# Nanobody variants against a CbrC family protein

The target is a CbrC family protein from Hujiaoplasma nucleasis.

Target sequence: MQKHFSTKKRYLTDDEKRKRAIEFNEFCLDIEKVDVEEFVKSDIFDETIELKCLDCGFQEEIDYDIVSECWDTFMSDYPVSYCLKCNTSDVVPLDVYNRLKK

Starting nanobody, numbered sequentially along the chain: QVQLVEYGGGSVQAGGYLRLSCVASGSIFSLYIMGWYRQAPGKERELVASINSGGETYYADSVKGRFTISRDNAKNTVYLQMNSLKPEDTAVYYCAAARSPYSSNHYWGQGTQVTVSS

The two are predicted to dock like this:
């Protein structure tokens, strides 16, 4: 499988998973609560992506799930988002930036 | 990136009121559960109030009836109206945001000091 960009994954330990589930359950409504011990059995990772603005060069690392939820894969082979510095729609994955600016 | 900035802290006499606000930067504020925590010196951080994406709320017993959480998704802002303040409410108040334990971390603000003098 060929991808135009990469992400970083960090898997959570059982202790980190338990803490995260307990804290989330405190924060959310009863119907949203997760079963803590079932959650700990699953493989949970945080996934991030490096993004860079084609216009101003502003670079940030953000949670990939946010980017993936906004990405229309029919419109583009990689996500495109808004720049927090210059308000353009020209923020792309760092891998893509490097290929476009070579 | 979600960044949270708290406003509205300060000093007030017991029985007074304050309104805190937390402005979020980022694309998808409306999907987040937003909340307020507080931490007094020498004590552990405690949840004060939270509000989910649908507007449903939770309050700690110590603040029920006195504090109200609300959100304005158009302004990416969550509010905490604090009425009938007591010296026991003195703490640093932190804004927090979370969406799901499966896909993202919690986000935290820098905190704002609230001081209630008797």
């Amino acid at each position: 499988m060929q991808k135009h960009f990469s992400t970083k994954k960090r898997y959570l330990t059982d202790d980190e998973k338990r803490k995260r589930a307990i804290e989330f359950n405190e924060f959310c409504l009863d119907i949203e609560k997760v079963d803590v011990e079932e959650f700990v059995k699953s493989d949970i990772f945080d996934e991030t992506i490096e993004l860079k603005c084609l216009d101003c060069g502003f670079q940030e690392e953000i949670d990939y799930d946010i980017v993936s939820e906004c990405w229309d894969t029919f419109m583009s082979d990689y996500p495109v988002s808004y720049c927090l510095k210059c308000n353009t729609s020209d923020v792309v994955p760092l891998d893509v930036y490097n290929r476009l600016k070579k | 990136q979600v960044q949270l900035v708290e406003y509205g802290g300060g000093s007030v006499q017991a029985g007074g009121y304050l309104r805190l606000s937390c402005v979020a930067s980022g694309s998808i504020f409306s999907l987040y559960i937003m909340g307020w925590y507080r931490q007094a010196p020498g004590k552990e951080r405690e949840l004060v109030a939270s509000i989910n994406s649908g507007g449903e709320t939770y309050y700690a017993d110590s603040v029920k009836g006195r504090f109200t959480i609300s959100r304005d998704n158009a302004k990416n802002t969550v509010y905490l109206q604090m009425n009938s303040l007591k010296p026991e409410d003195t703490a640093v108040y932190y804004c927090a945001a979370a969406r799901s334990p499966y896909s993202s971390n919690h986000y935290w603000g820098q905190g704002t000091q609230v001081t209630v003098s008797s």

All structures and outcomes here are computed predictions rather than measurements.

## 1. Y58E

Q: How does Y58E, in CDR2, compare with the starting design?

A: It ranks better. Tyr58 has no stable contact with the target, whereas Glu58 rests against target Leu29 and Asp30 and hydrogen bonds to the Asp30 backbone. These contacts plausibly outweigh the repulsion between the nearby acidic side chains. This variant becomes the reference, the design to build on and compare against.

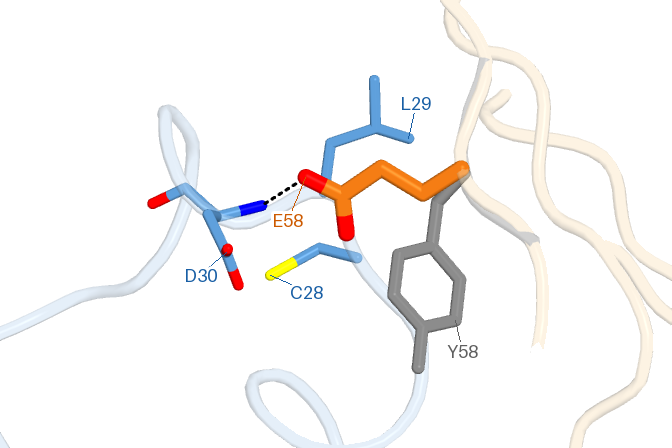
Y58E near target Cys28, Leu29 and Asp30, with the old side chain gray, the new one orange and target residues blue. Here and below, any dashes link polar atoms that lie close in one sampled model; a bond that most other predictions lack is treated as absent in the text.

## 2. N52S and N105T

Q: What follows from N52S in CDR2 together with N105T in CDR3?

A: The variant ranks worse. In the reference, binder Asn52 touches target Leu29 and hydrogen bonds to Glu32, while binder Asn105 lies against target Ile66. Serine and threonine may lack the reach of these amides, but the variant has no reliable docking position to inspect.

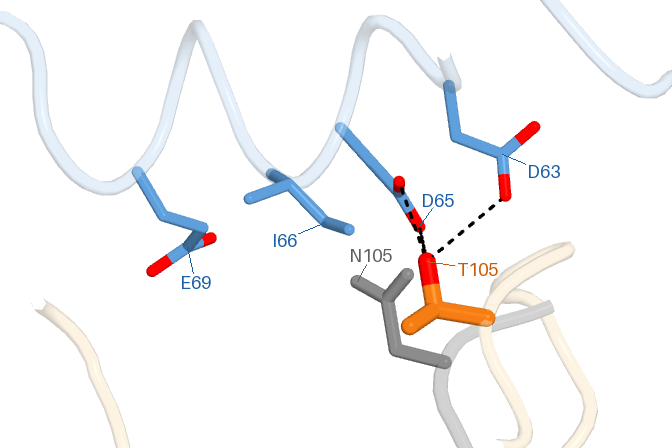
N105T with target Asp63, Asp65, Ile66 and Glu69.

## 3. R99Y and S103R

Q: How does CDR3 respond to R99Y with S103R?

A: The modelled interface improves, and the binder shifts position. Arg99 forms a salt bridge with target Glu69; Tyr99 hydrogen bonds to it instead and lies against Asp65 and Ile66. Ser103 hydrogen bonds to target Asp65; Arg103 contacts Asp65 and Phe45, hydrogen bonds to the Asp43 backbone and pairs its own backbone with that of Glu47.

A ring suits the nonpolar Ile66, and a long positive side chain suits the acidic surroundings, though neither edit can be credited alone. Binder Tyr32 also gains a hydrogen bond to target Asp63. Both edits enter the reference.

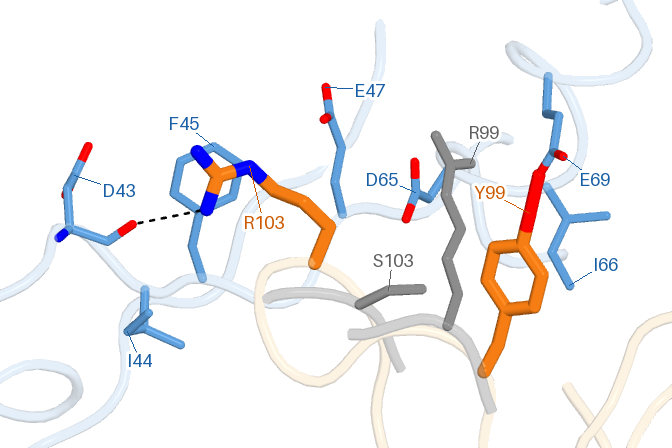
S103R and R99Y with target Asp43, Phe45, Glu47, Asp65, Ile66 and Glu69.

## 4. Y102S and S104K

Q: What happens when CDR3 takes Y102S and S104K?

A: The variant ranks far worse. Tyr102 sits against target Phe39 and Ile44, with a backbone hydrogen bond to Phe45; Ser102 keeps only Phe39. Lys104 gains a salt bridge with target Asp63 but loses the backbone hydrogen bond from Ser104 to target Arg20, and the binder moves. The new charge pair apparently cannot offset these losses.

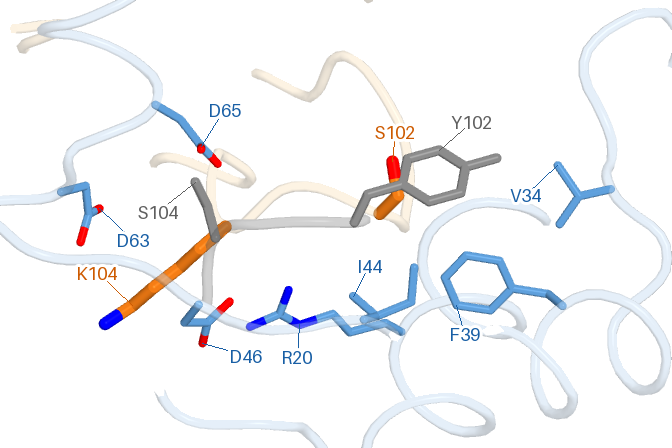
S104K and Y102S with target Arg20, Phe39, Ile44, Asp46 and Asp63.

## 5. A97G

Q: What is the effect of A97G, at the base of CDR3?

A: It is computed to be unfavorable. Both alanine and glycine only graze target Phe27, so the local contacts do not explain the result. Glycine may loosen the loop.

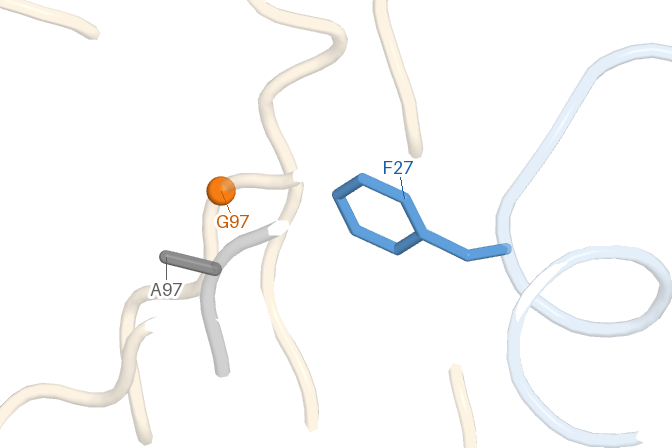
A97G beside target Phe27.

## 6. Y102R and H106E

Q: How do the CDR3 edits Y102R and H106E fare?

A: The modelled interface deteriorates sharply. Arg102 still touches target Phe39 and Ile44 but loses the backbone bond to Phe45. His106 lies against target Arg20, Glu23 and Phe24 and hydrogen bonds to Glu23; Glu106 gives this up and puts a negative charge near Glu23. Either that repulsion or a charge on the nonpolar Phe39 patch could be responsible.

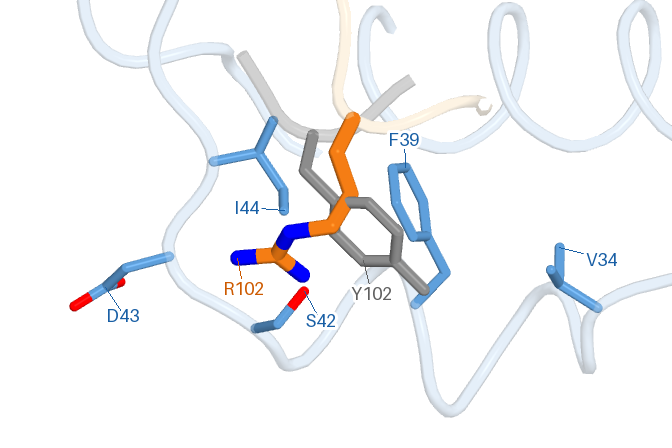
Y102R with target Val34, Phe39 and Ile44.

## 7. Y102W and R103I

Q: Where does the CDR3 pair Y102W and R103I rank?

A: Far worse than the reference, with no dependable placement on the target. Tryptophan may be too bulky for the tyrosine's site at target Phe39 and Ile44. Isoleucine also cannot offer arginine's side-chain hydrogen bond to the target Asp43 backbone. The two effects cannot be separated.

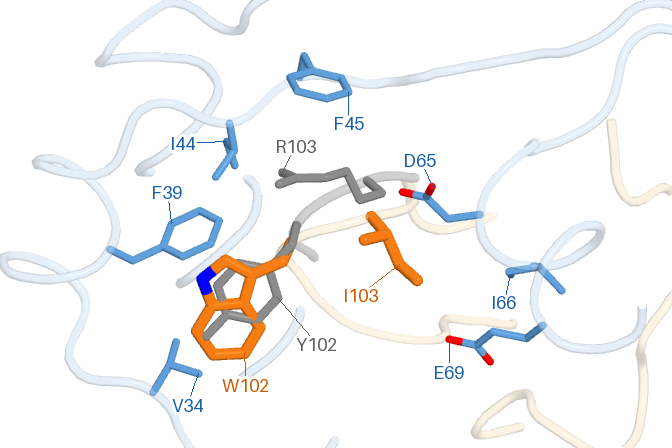
R103I and Y102W with target Phe39, Ile44, Phe45 and Asp65.

## 8. S27E and Y99M

Q: What comes of combining S27E in CDR1 with Y99M in CDR3?

A: The combination is computed to be unfavorable. Ser27 hydrogen bonds to target Glu60 and touches Leu84, while Glu27 holds no lasting contact, perhaps because Glu60 repels it. Met99 only brushes target Phe24 and Glu69, losing the tyrosine's contacts with Asp65 and Ile66 and its hydrogen bond to Glu69.

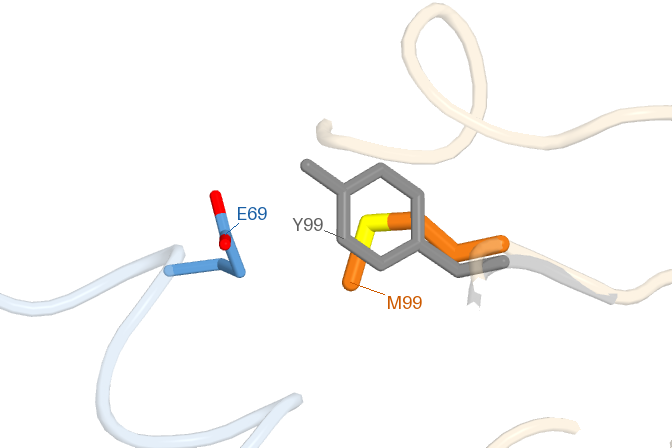
Y99M near target Glu69.

## 9. L31N

Q: How does L31N in CDR1 compare with the reference?

A: It ranks worse. Leu31 rests on target Ile66, whereas the polar Asn31 makes no consistent contact. Neighboring binder Tyr32 also loses target Asp63 and Ile66, suggesting that the leucine helps seat CDR1 in this design.

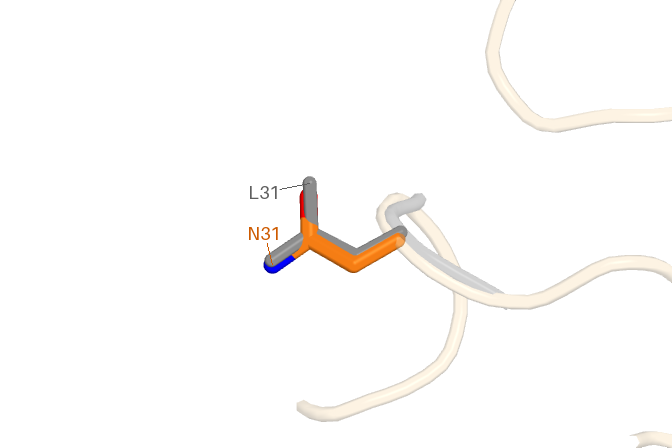
L31N, with no target residue close enough to be drawn.

## 10. Y102N and H106N

Q: What do Y102N and H106N do in CDR3?

A: The modelled interface deteriorates greatly, and no trustworthy binding arrangement emerges. Small amides replace the rings that meet target Phe39 and Ile44 (from position 102) and Arg20, Glu23 and Phe24 (from position 106). Lost packing is a plausible cause, though its division between the edits is unknown.

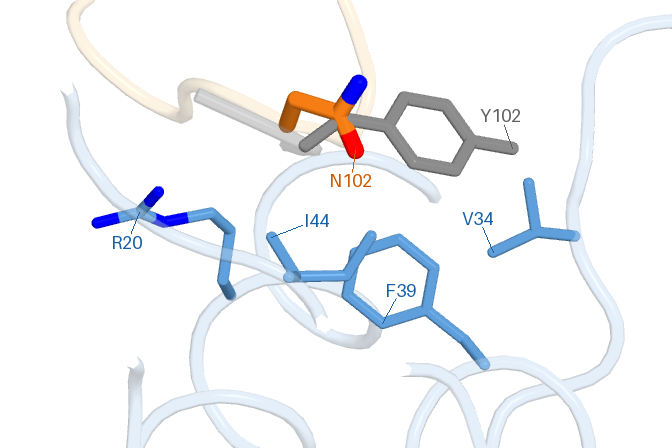
Y102N with target Arg20, Val34, Phe39 and Ile44.

## 11. I33Y

Q: What is the result of I33Y in CDR1?

A: This edit is computed to be strongly unfavorable, and the binder's placement becomes uncertain. Ile33 contacts target Phe27, which binder Tyr37 and Ala98 also touch. A tyrosine probably overfills this shared space.

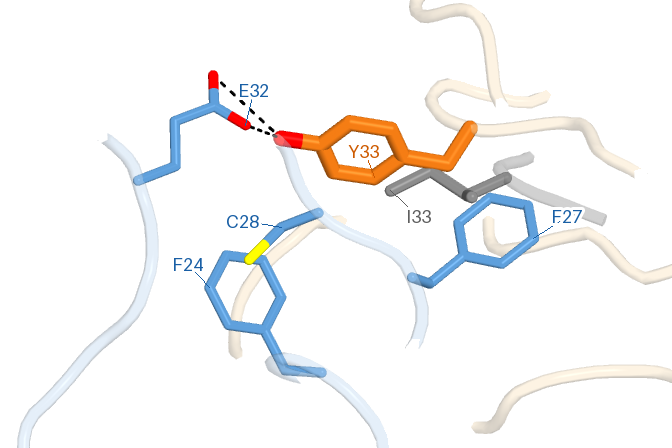
I33Y with target Phe24, Phe27, Cys28 and Glu32.

## 12. Y99N

Q: How does the design respond to Y99N in CDR3?

A: It ranks far worse and has no convincing docked structure. Asparagine can hydrogen bond, but is probably too short to cover target Asp65 and Ile66 while reaching Glu69. Together with the methionine variant, this suggests that position 99 benefits from both size and a polar tip.

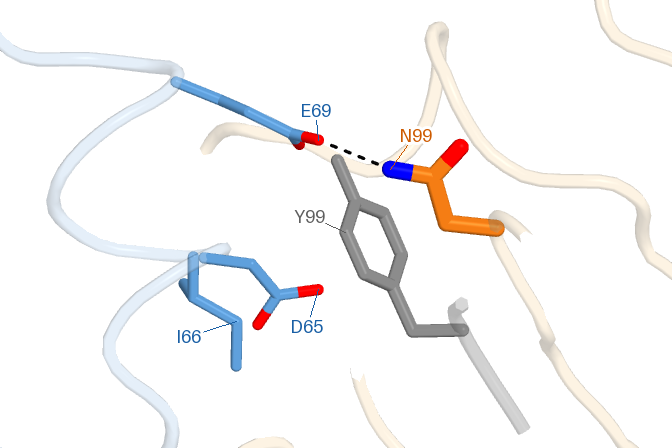
Y99N with target Asp65, Ile66 and Glu69.

## 13. Y32F and S104T

Q: What happens with Y32F in CDR1 and S104T in CDR3?

A: The modelled interface deteriorates. Phe32 stays against target Ile66 but lacks the hydroxyl that bonds to Asp63. Thr104 still touches target Asp63 but loses the backbone hydrogen bond to Arg20. Even these conservative edits remove polar contacts, and either could account for the decline.

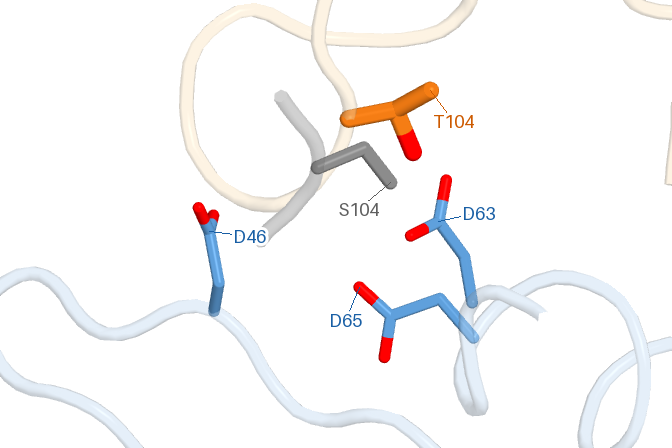
S104T with target Asp46, Asp63 and Asp65.

## 14. R103S and H106S

Q: How do R103S and H106S, both in CDR3, perform?

A: They rank far worse. Ser103 retains target Asp65 but loses Asp43, Phe45 and Glu47, and binder Tyr102 loses its backbone bond to target Phe45. Ser106 keeps only a glancing contact with target Glu23, in place of the histidine's packing and hydrogen bond. Shortening both side chains seems to leave the loop poorly anchored.

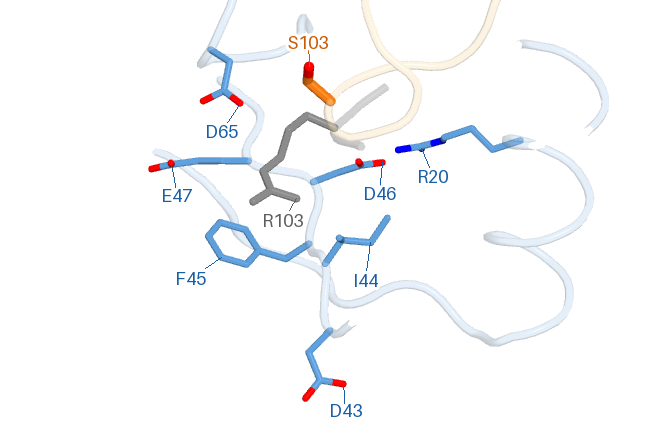
R103S with target Asp43, Phe45, Glu47 and Asp65.

## 15. I28F and L31N

Q: What is the outcome of pairing I28F with L31N in CDR1?

A: The pair is computed to be favorable. Ile28 contacts target Ile62 and Ile66; Phe28 keeps these and extends to Val67 and Cys70. Asn31 now touches target Ile66, as the leucine does in the reference.

Because L31N alone ranks worse against the same reference, the gain probably comes from the phenylalanine covering more of this hydrophobic patch. Whether Asn31 helps alongside it is untested. Both edits are carried into the new reference.

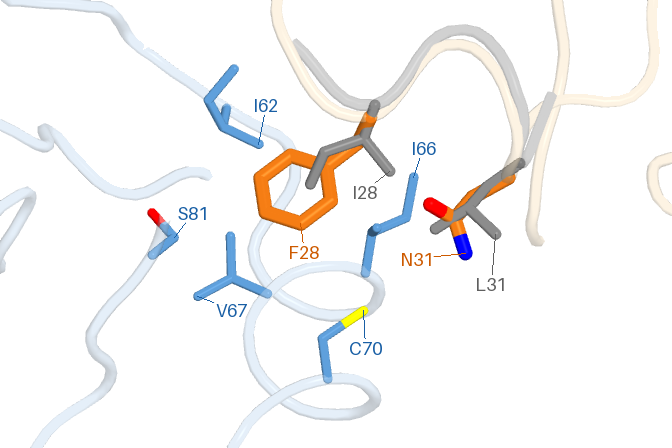
I28F and L31N with target Ile62, Ile66, Val67 and Cys70.

## 16. A98R and H106S

Q: How does A98R with H106S, in CDR3, compare?

A: It ranks about the same, so the reference stays. Arg98 keeps the alanine's contact with target Phe27, adds Phe24 and hydrogen bonds to the Phe27 backbone. Ser106 again gives up most of the histidine's contacts, and binder Ile33 loses target Phe27. Gains and losses may cancel. The result also hints that R103S is the costlier edit in variant 14, although the backgrounds differ.

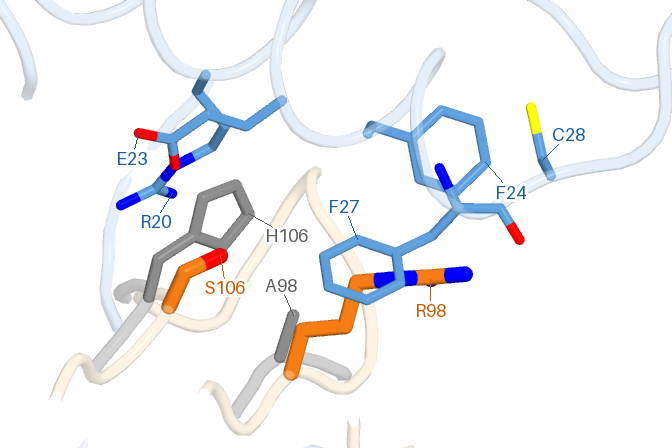
H106S and A98R with target Arg20, Glu23, Phe24 and Phe27.

## The resulting design

Variant 15 is the best overall, carrying I28F, L31N, Y58E, R99Y and S103R. It ranks far better than the start, and its interface is predicted with moderate confidence.

Final sequence: QVQLVEYGGGSVQAGGYLRLSCVASGSFFSNYIMGWYRQAPGKERELVASINSGGETEYADSVKGRFTISRDNAKNTVYLQMNSLKPEDTAVYYCAAAYSPYRSNHYWGQGTQVTVSS

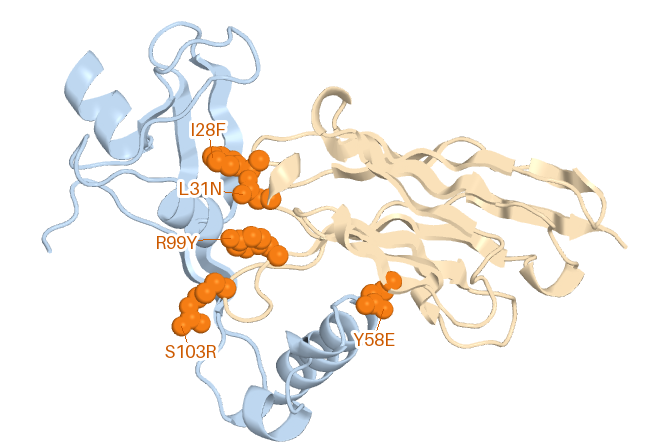
The whole final complex, with the target pale blue, the binder pale orange and side chains that differ from the start as orange spheres.

## What this target wants from a binder

The predictions favor aromatic side chains on the target's nonpolar patches: binder Phe28 across Ile62, Ile66, Val67 and Cys70, binder Tyr99 against Asp65 and Ile66, and binder Tyr102 on Phe39 and Ile44. Every variant replacing Tyr102 ranks far worse, though each includes a second edit. Beside target Phe27, they favor a compact hydrophobic residue such as binder Ile33.

The polar contacts appear best served by a long, positive side chain at binder position 103, reaching the target Asp43 backbone, and by hydroxyls at binder positions 27 and 32, facing target Glu60 and Asp63. Binder Glu58 is favored over tyrosine beside target Leu29, and binder Ser104 is worth keeping near target Arg20. Binder His106 adds useful-looking contacts but may be replaceable.

The predictions discourage tyrosine at binder position 33, glycine at 97, asparagine at 99 and asparagine at 31 without Phe28. With less certainty, they also discourage acids facing target Glu23 or Glu60, and edits that disturb the backbone pairing of CDR3 with target Phe45 and Glu47.